The binder, an antibody Fv, covered a mostly helical surface of the pentatricopeptide repeat-containing protein At5g10690-like isoform X2 from Lolium perenne. Lysine and arginine side chains lined one part of this surface, beside a largely hydrophobic patch.

Target sequence: MRRANALVAHFRQVLYEGQSVLLYNLLMKGYIKSNFPLGALTVKDEILRQGLKPDRLTYNTIIFACVKSEEIEKAFQFLKDMKEEAKRDGNPELLPDAVTYTTLLKLLKHVAGFRK

Starting design: VH: QVQLTESGPGLVAPSQSLSITCTVSGFSLTSDAVHWVRQPPGKGLEWLVVIFADGSALYNSALKSRLSISKDNSKSQVFLKMNSLQTDDTAMYYCARSEIMDYWGQGTTLTVSS VL: DIELTQSPATLSVTPGDSVSLSCRASQSVFIFLHWYQQKSHESPRLLIKYAMILESGIPSRFSGSGSGTDFTLSINSVETEDFGMYFCQQDGGLLDTFGGGTKLEIK

Predicted complex (target, then binder):
Amino acid sequence: MRRANALVAHFRQVLYEGQSVLLYNLLMKGYIKSNFPLGALTVKDEILRQGLKPDRLTYNTIIFACVKSEEIEKAFQFLKDMKEEAKRDGNPELLPDAVTYTTLLKLLKHVAGFRK
Amino acid sequence: QVQLTESGPGLVAPSQSLSITCTVSGFSLTSDAVHWVRQPPGKGLEWLVVIFADGSALYNSALKSRLSISKDNSKSQVFLKMNSLQTDDTAMYYCARSEIMDYWGQGTTLTVSS
Amino acid sequence: DIELTQSPATLSVTPGDSVSLSCRASQSVFIFLHWYQQKSHESPRLLIKYAMILESGIPSRFSGSGSGTDFTLSINSVETEDFGMYFCQQDGGLLDTFGGGTKLEIK
């Protein structure tokens, strides 16, 4: 945990100076690799605060973090956001893709298997 | 409990304009999208338009030149307008909530006849 | 626009039969396909979302399967209340579309 926090702090300094969606996507992967996926969930707000636009990799990575954290409702919320943003912007490059689907399969098996 | 209720004129002459209202309760128009879908008698469903929480809209490409949608968030109302009505615009008109249309209104019938 | 083709157009069955309804998309919609039931003189009702997830309150005799372009709605042991129209709908592309519907009727 302490080593993971130091790595994340370093990436935050680089991101502050670089200010690109690519670098934020790397930060999210760093959170996940450090077994702290909940940290990745806040990155979309930071991307927006910096005046940047989330891309497909951003959404797929956030959804993966939610699945890994068993945050089922948040995963579907980000999926909803991804679809609506693509539609509002007329941007087919932001529509969910095969990576989105395979990420959600693990989640869908849990939800489809739920009993009353 | 989520409810949607459509209201409209019922009978309209050809070449006139349709104006119908969807009144919602149990959710906020600032949180969820609303769709309009129509169904001609004895036929299937046709998606018309969505208005998103932020007020932007996306229209059926074949009908885009005749449709407009707006909303009043404080009154919980969504407004659909369709111009240049023809007899084949006769249908039941529904509004539905959210990206996957999990709640539907009861529909309002529009008959276009001279 | 992504076209959805439902088959058969009409399916005549006796209560107790098990049936399958088909929906085929003109291009991949992955899992972004949803199923609706519409009984006579009623509004559509969401049955299944994301190809396979049963909506809350829907009887377990309904199930969905498929991904990509080929989807199936299954009803195990049809009940008299199940007769009506069934529609598929996709939201995997920029514009939403519905299939033409399948009428499930008593034989």
């Amino acid at each position: 945990m302490r080593r993971a926090n130091a790595l994340v702090a370093h990436f935050r300094q680089v991101l502050y100076e670089g200010q690109s969606v690519l670098l934020y996507n790397l930060l999210m992967k760093g959170y996940i690799k450090s077994n702290f996926p909940l940290g990745a969930l806040t990155v979309k707000d930071e991307i927006l605060r910096q005046g940047l636009k989330p891309d497909r990799l951003t959404y797929n990575t956030i959804i993966f973090a939610c699945v890994k954290s068993e945050e089922i409702e948040k995963a579907f919320q980000f999926l909803k956001d991804m679809k609506e943003e693509a539609k509002r912007d007329g941007n087919p490059e932001l529509l969910p893709d095969a990576v989105t689907y395979t990420t959600l399969l693990k989640l869908l098996k849990h939800v489809a298997g739920f009993r009353k | 409990q989520v409810q949607l209720t459509e209201s409209g004129p019922g009978l309209v002459a050809p070449s006139q304009s349709l104006s119908i209202t969807c009144t919602v309760s149990g959710f906020s128009l600032t949180s969820d999208a609303v769709h309009w879908v129509r169904q001609p008698p004895g036929k299937g469903l046709e998606w018309l338009v969505v208005i998103f929480a932020d007020g932007s809209a996306l229209y059926n490409s074949a009908l885009k030149s005749r449709l407009s949608i707006s909303k009043d968030n404080s009154k919980s109302q969504v407004f659909l307008k369709m111009n240049s009505l023809q007899t084949d615009d006769t249908a039941m008109y529904y509004c539905a909530r959210s990206e996957i249309m999990d709640y539907w209104g009861q529909g309002t019938t529009l008959t276009v006849s001279s | 626009d992504i076209e959805l083709t439902q088959s058969p157009a009409t399916l005549s069955v006796t209560p107790g039969d098990s049936v399958s309804l088909s929906c085929r998309a003109s291009q991949s919609v992955f899992i972004f396909l949803h199923w609706y039931q519409q009984k006579s003189h009623e509004s559509p009702r969401l049955l299944i979302k994301y190809a396979m997830i049963l909506e809350s309150g829907i009887p377990s005799r309904f199930s969905g399967s498929g991904s990509g372009t080929d989807f199936t709605l299954s009803i195990n042991s049809v009940e008299t209340e199940d007769f009506g129209m069934y529609f598929c709908q996709q939201d995997g592309g920029l514009l939403d579309t519905f299939g033409g519907g399948t009428k499930l009727e008593i034989k």

All structures and binding effects described here were computed, not measured. Numbering runs sequentially along each chain, and residues without a heavy-chain or light-chain label belong to the target.

At the start, acidic side chains from both antibody chains formed salt bridges with K80, K83, K87 and R88, while light-chain aromatics lay against F76, L79, P96 and Y101. Each mutant was made from the baseline, the best design so far, and its replacements were kept only if it improved on that baseline.

## Heavy-chain 58 and 99

With heavy-chain L58->N + E99->D, the binder was predicted to grip the target better. The shorter aspartate kept the salt bridge to K83 but no longer lay near the like charge of E84, which plausibly relieved repulsion. The asparagine only grazed K87, where leucine had packed. Both replacements entered the baseline.

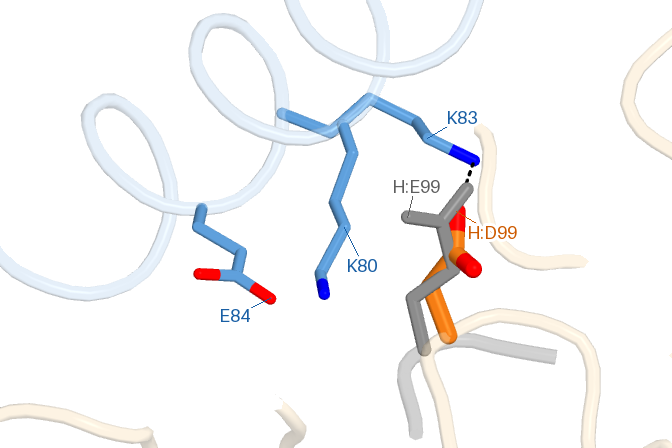
Heavy-chain E99->D is shown near K80, K83 and E84, with the old side chain gray, the new one orange and target residues blue. Throughout, dashed lines are the polar contacts of just the one model drawn; the description keeps to bonds found in a majority of the models.

## Heavy-chain 56 and light-chain 94

Heavy-chain S56->Y + light-chain L94->W greatly weakened the modelled interaction, and no reliable pose emerged. The serine had brushed R88, and the leucine had fitted against A86, G90, P92 and L95. Either large ring may have been too bulky for its site.

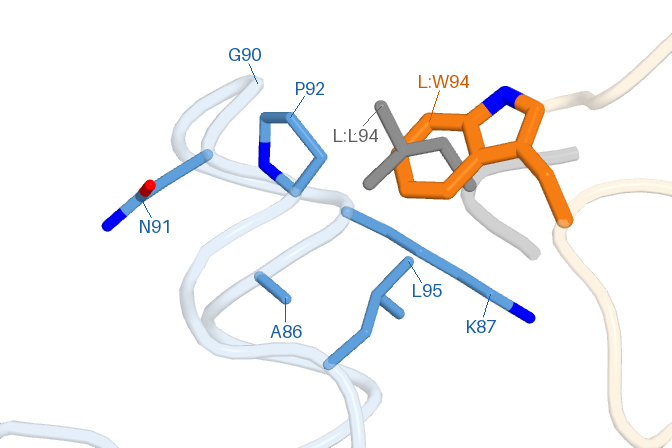
Light-chain L94->W is shown with A86, K87, G90, N91, P92 and L95.

## Heavy-chain 58 and light-chain 52

Relative to the baseline, heavy-chain N58->E + light-chain M52->W was predicted to bind far worse. The original residues had barely reached K87 and L108, respectively. The mutant could not be placed with confidence, and those slight contacts did not explain the loss.

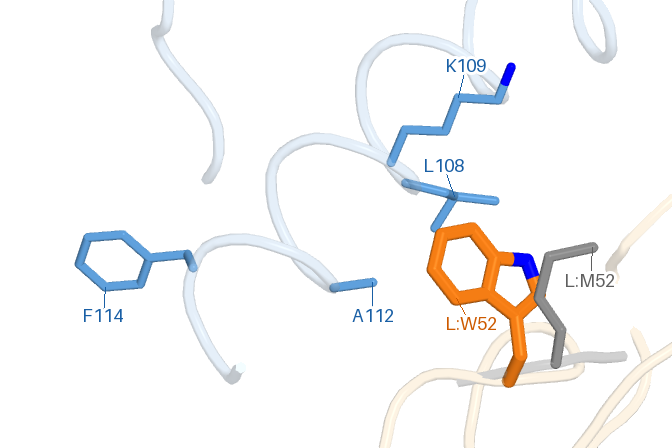
Light-chain M52->W is shown with L108, K109, A112 and F114.

## Light-chain 30 and 93

With light-chain F30->H + G93->Y, the predicted grip was about the same. Histidine covered D97, A98 and Y101 as phenylalanine had, suggesting that a small polar ring could serve there. Tyrosine, despite its size, only skimmed K87 and L95, as glycine had done.

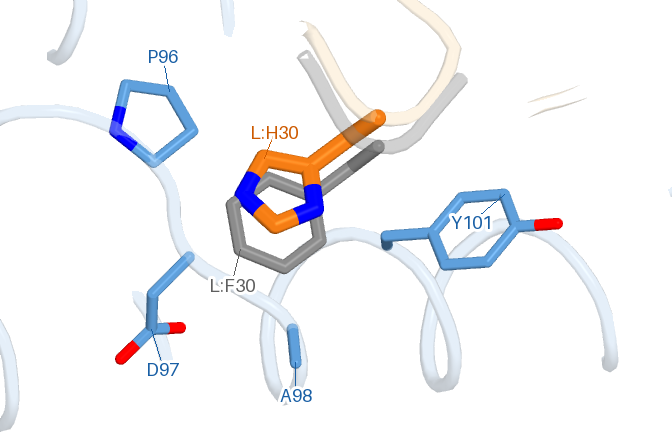
Light-chain F30->H is shown with P96, D97, A98 and Y101.

## Heavy-chain 52 and light-chain 94

Heavy-chain F52->Y + light-chain L94->P sharply weakened the computed interaction and left the pose uncertain. The phenylalanine had rested on E84, K87 and R88, where an added hydroxyl might not fit. Proline would have constrained the light-chain loop and shortened its reach toward L95.

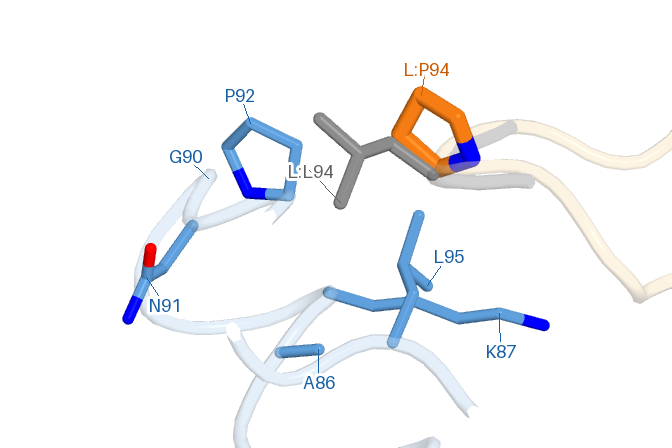
Light-chain L94->P, laid onto the earlier design's pose, is shown with A86, K87, G90, N91, P92 and L95.

## Heavy-chain 32 and light-chain 92

Heavy-chain D32->E + light-chain G92->P was expected to bind far worse than the baseline, and gave no dependable pose. Glutamate preserved the charge that had paired with K80 but lengthened the side chain. Proline replaced a flexible glycine near L95 and may have distorted the loop.

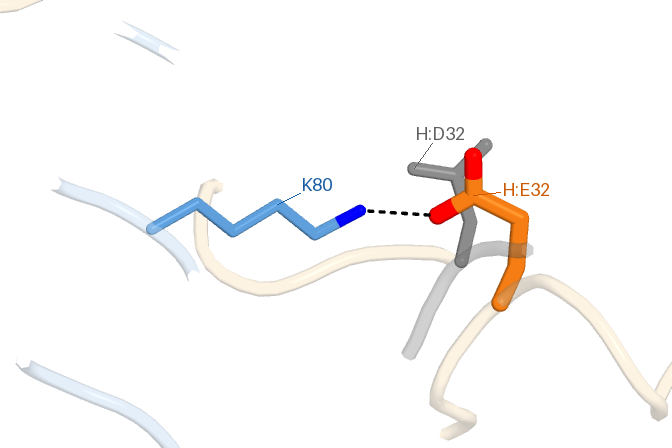
Heavy-chain D32->E is shown with K80.

## Light-chain 30 and 94

With light-chain F30->Y + L94->K, the modelled grip was far poorer and the pose unresolved. Tyrosine added a hydroxyl to the ring lying on D97, A98 and Y101, while lysine put a charge into a hydrophobic contact near positive K87. All three mutants lacking this leucine had lost their pose, which suggested that it mattered, although each carried a second replacement.

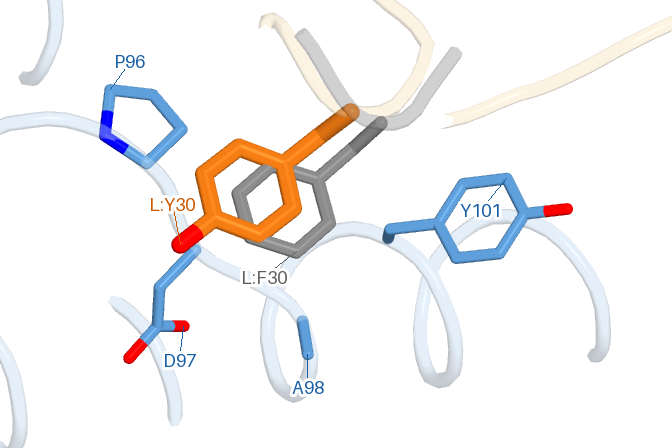
Light-chain F30->Y is shown with P96, D97, A98 and Y101.

## Heavy-chain 98 and light-chain 92

Heavy-chain S98->D + light-chain G92->L strengthened the predicted interaction. The serine had made no stable contact, whereas aspartate formed a salt bridge with K80, though it also approached E84. Leucine packed against P96, where glycine had only brushed L95. Either gain could have outweighed light-chain L94 losing touch with P92, and both replacements joined the baseline.

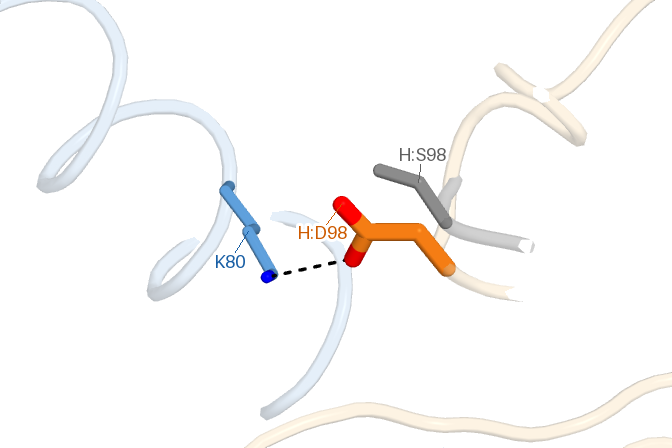
Heavy-chain S98->D is shown with K80.

## Light-chain 50 and 96

Compared with this baseline, light-chain Y50->L + D96->T was predicted to bind far worse, with no trustworthy pose. The pair removed both the ring covering F76 and L79 and a charge paired with K87, so the loss could not be assigned to either.

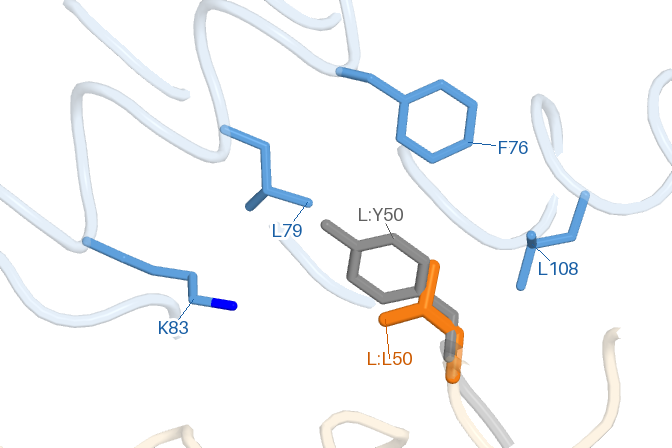
Light-chain Y50->L is shown with F76, L79, K83 and L108.

## Heavy-chain 56 and light-chain 96

With heavy-chain S56->L + light-chain D96->N, the binder was computed to grip far worse. Leucine, like serine, hardly touched R88. Asparagine reduced the salt bridge with K87 to a hydrogen bond, and heavy-chain D99 left K80 and K83 to pair with K87. Removing one charge thus appeared to rearrange the neighbouring ion pairs.

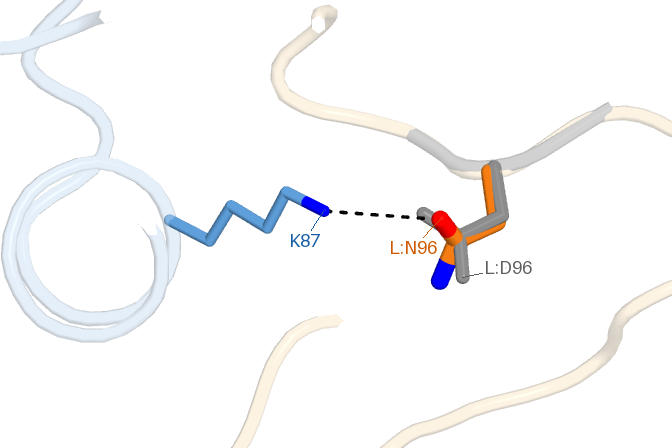
Light-chain D96->N is shown with K87.

## Heavy-chain 58 and 98

Heavy-chain N58->I + D98->R greatly weakened the predicted interaction. Isoleucine packed on K87, but arginine lost the salt bridge to K80 and found no steady partner, as might be expected of a positive group facing lysines. Heavy-chain D99 again traded K83 for K87, this time also nearing E84.

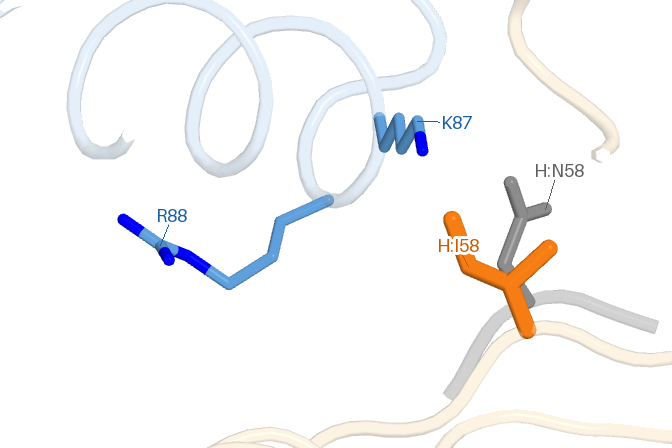
Heavy-chain N58->I is shown with K87 and R88.

## Heavy-chain 58 and light-chain 96

Against the baseline, heavy-chain N58->T + light-chain D96->E was expected to bind worse. Threonine gained a hydrogen bond to the K87 backbone, and glutamate kept the salt bridge to that lysine. These contacts did not account for the decline.

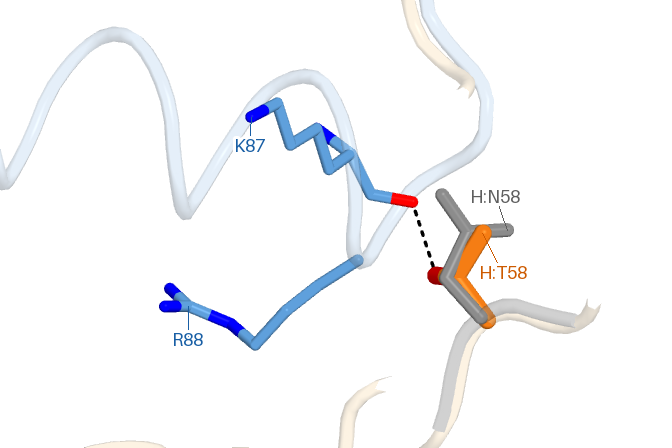
Heavy-chain N58->T is shown with K87 and R88.

## Light-chain 32 and 50

With light-chain F32->M + Y50->I, the predicted grip was far weaker and no convincing pose remained. The phenylalanine had touched L79, K83, P96 and L104, and the tyrosine F76 and L79. Both new side chains were hydrophobic, so the loss suggested a need for broad, flat rings.

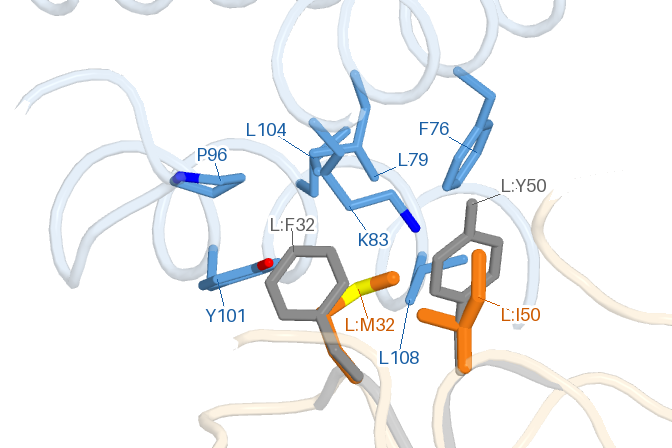
Light-chain F32->M + Y50->I is shown with F76, L79, K83, P96, Y101, L104 and L108.

## Heavy-chain 56 and light-chain 53

Heavy-chain S56->G + light-chain I53->M strengthened the modelled interaction. Glycine stayed at the fringe of R88, and methionine kept L108 and V111 while giving up F76. Elsewhere, heavy-chain D54 packed on R88, heavy-chain S31 regained a backbone hydrogen bond to K80, and light-chain Y50 reached L104, although light-chain S67 left Y101. The benefit may have come from this resettling. Both replacements were carried forward.

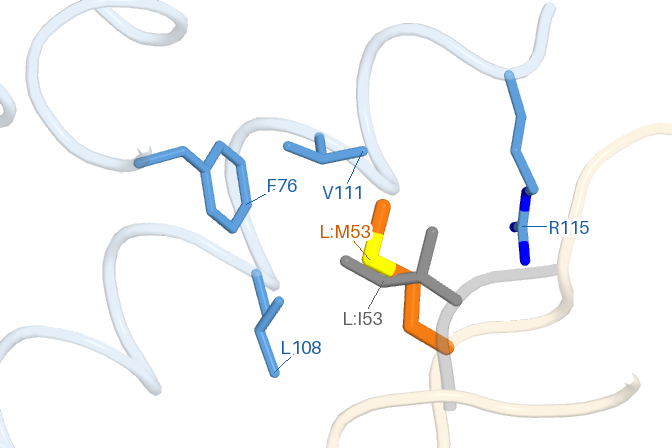
Light-chain I53->M is shown with F76, L108, V111 and R115.

## Light-chain 31 and 32

Relative to the new baseline, light-chain I31->M + F32->V was predicted to bind far worse. Methionine kept Y101 but exchanged L104 for L105. Valine reached only Y101, giving up the ring's contacts with L79, K83, P96 and L104. Uncovering that central patch was the likeliest cause.

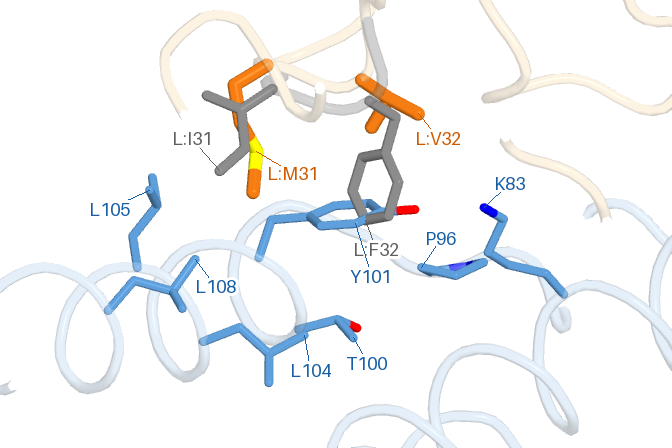
Light-chain I31->M + F32->V is shown with K83, P96, T100, Y101, L104, L105 and L108.

## Heavy-chain 53 and light-chain 95

With heavy-chain A53->S + light-chain L95->R, the computed grip was about the same. Neither position made steady contact with the target before or after, which probably explained why even a new positive charge was tolerated.

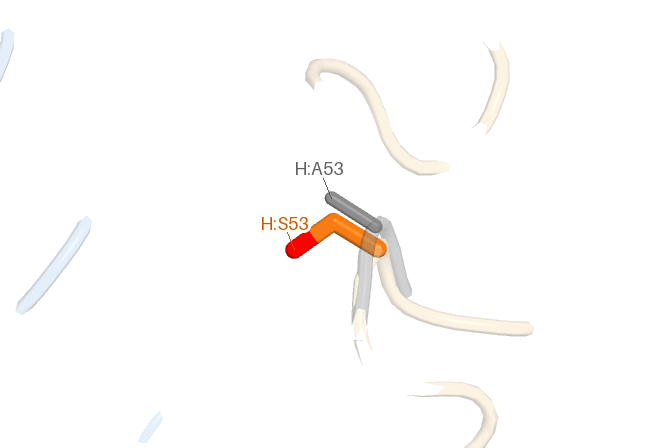
Heavy-chain A53->S is shown, with no target residue close enough to be drawn.

## Heavy-chain 57 and light-chain 95

Heavy-chain A57->T + light-chain L95->R left the predicted interaction essentially unchanged. Threonine came just within reach of K87 and R88, and arginine again found no partner. Heavy-chain N58 gained a hydrogen bond to the K87 backbone while heavy-chain S31 lost its bond to K80, perhaps an even trade.

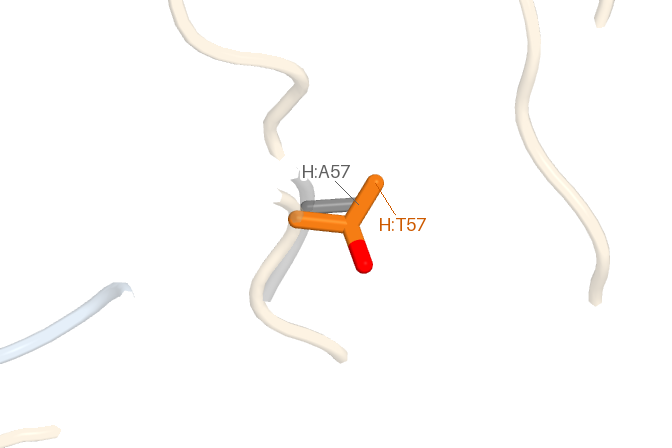
Heavy-chain A57->T is shown, with no target residue near enough to appear.

## Light-chain 31 and 91

Light-chain I31->V + D91->T was expected to bind about as well as the baseline. Valine preserved the packing on Y101 and L104. Threonine replaced a salt bridge to K83 with a hydrogen bond, possibly tolerable because heavy-chain D99 still paired with K83 while also reaching K87.

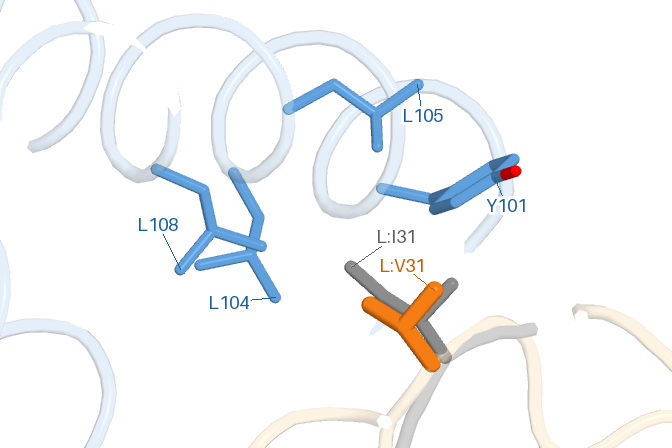
Light-chain I31->V is shown with Y101, L104, L105 and L108.

## What the target favored

The best design combined heavy-chain S56->G + L58->N + S98->D + E99->D with light-chain I53->M + G92->L. It had a confidently modelled interface and was predicted to bind far better than the starting design.

Final design: VH: QVQLTESGPGLVAPSQSLSITCTVSGFSLTSDAVHWVRQPPGKGLEWLVVIFADGGANYNSALKSRLSISKDNSKSQVFLKMNSLQTDDTAMYYCARDDIMDYWGQGTTLTVSS VL: DIELTQSPATLSVTPGDSVSLSCRASQSVFIFLHWYQQKSHESPRLLIKYAMMLESGIPSRFSGSGSGTDFTLSINSVETEDFGMYFCQQDLGLLDTFGGGTKLEIK

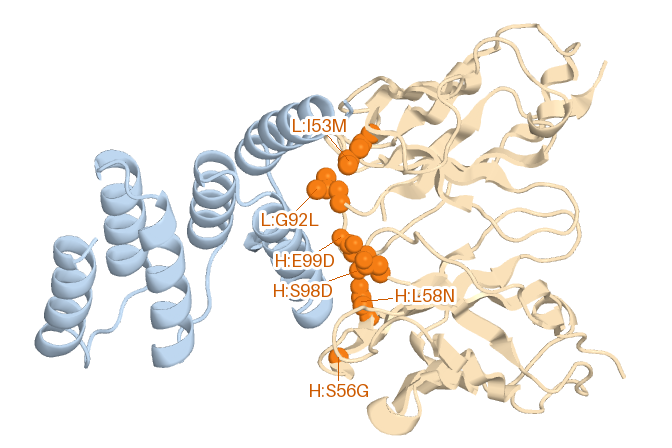
The final complex is shown with the target pale blue, the binder pale orange and the side chains that differ from the start as orange spheres.

Because replacements came in pairs, preferences at single positions remained inferences. On the charged side, the predictions favored aspartates: heavy-chain D32 and D98 at K80, heavy-chain D99 at K83, light-chain D96 at K87 and heavy-chain D54 at R88, the last never varied. Light-chain 91 also accepted threonine.

On the hydrophobic side, they favored the rings of light-chain F32 and Y50 over L79 and L104, with light-chain L92 on P96, light-chain L94 by L95 and light-chain M53 on L108 and V111. Against Y101, light-chain 30 accommodated phenylalanine or histidine, and light-chain 31 isoleucine or valine.

The predictions argued against bulk at heavy-chain 56, positive charge facing K80, proline at light-chain 92 or 94, and aliphatic substitutes for the central rings. Even exchanging aspartate for glutamate, or phenylalanine for tyrosine, accompanied losses, suggesting that this surface called for the right length and shape as well as complementary charge.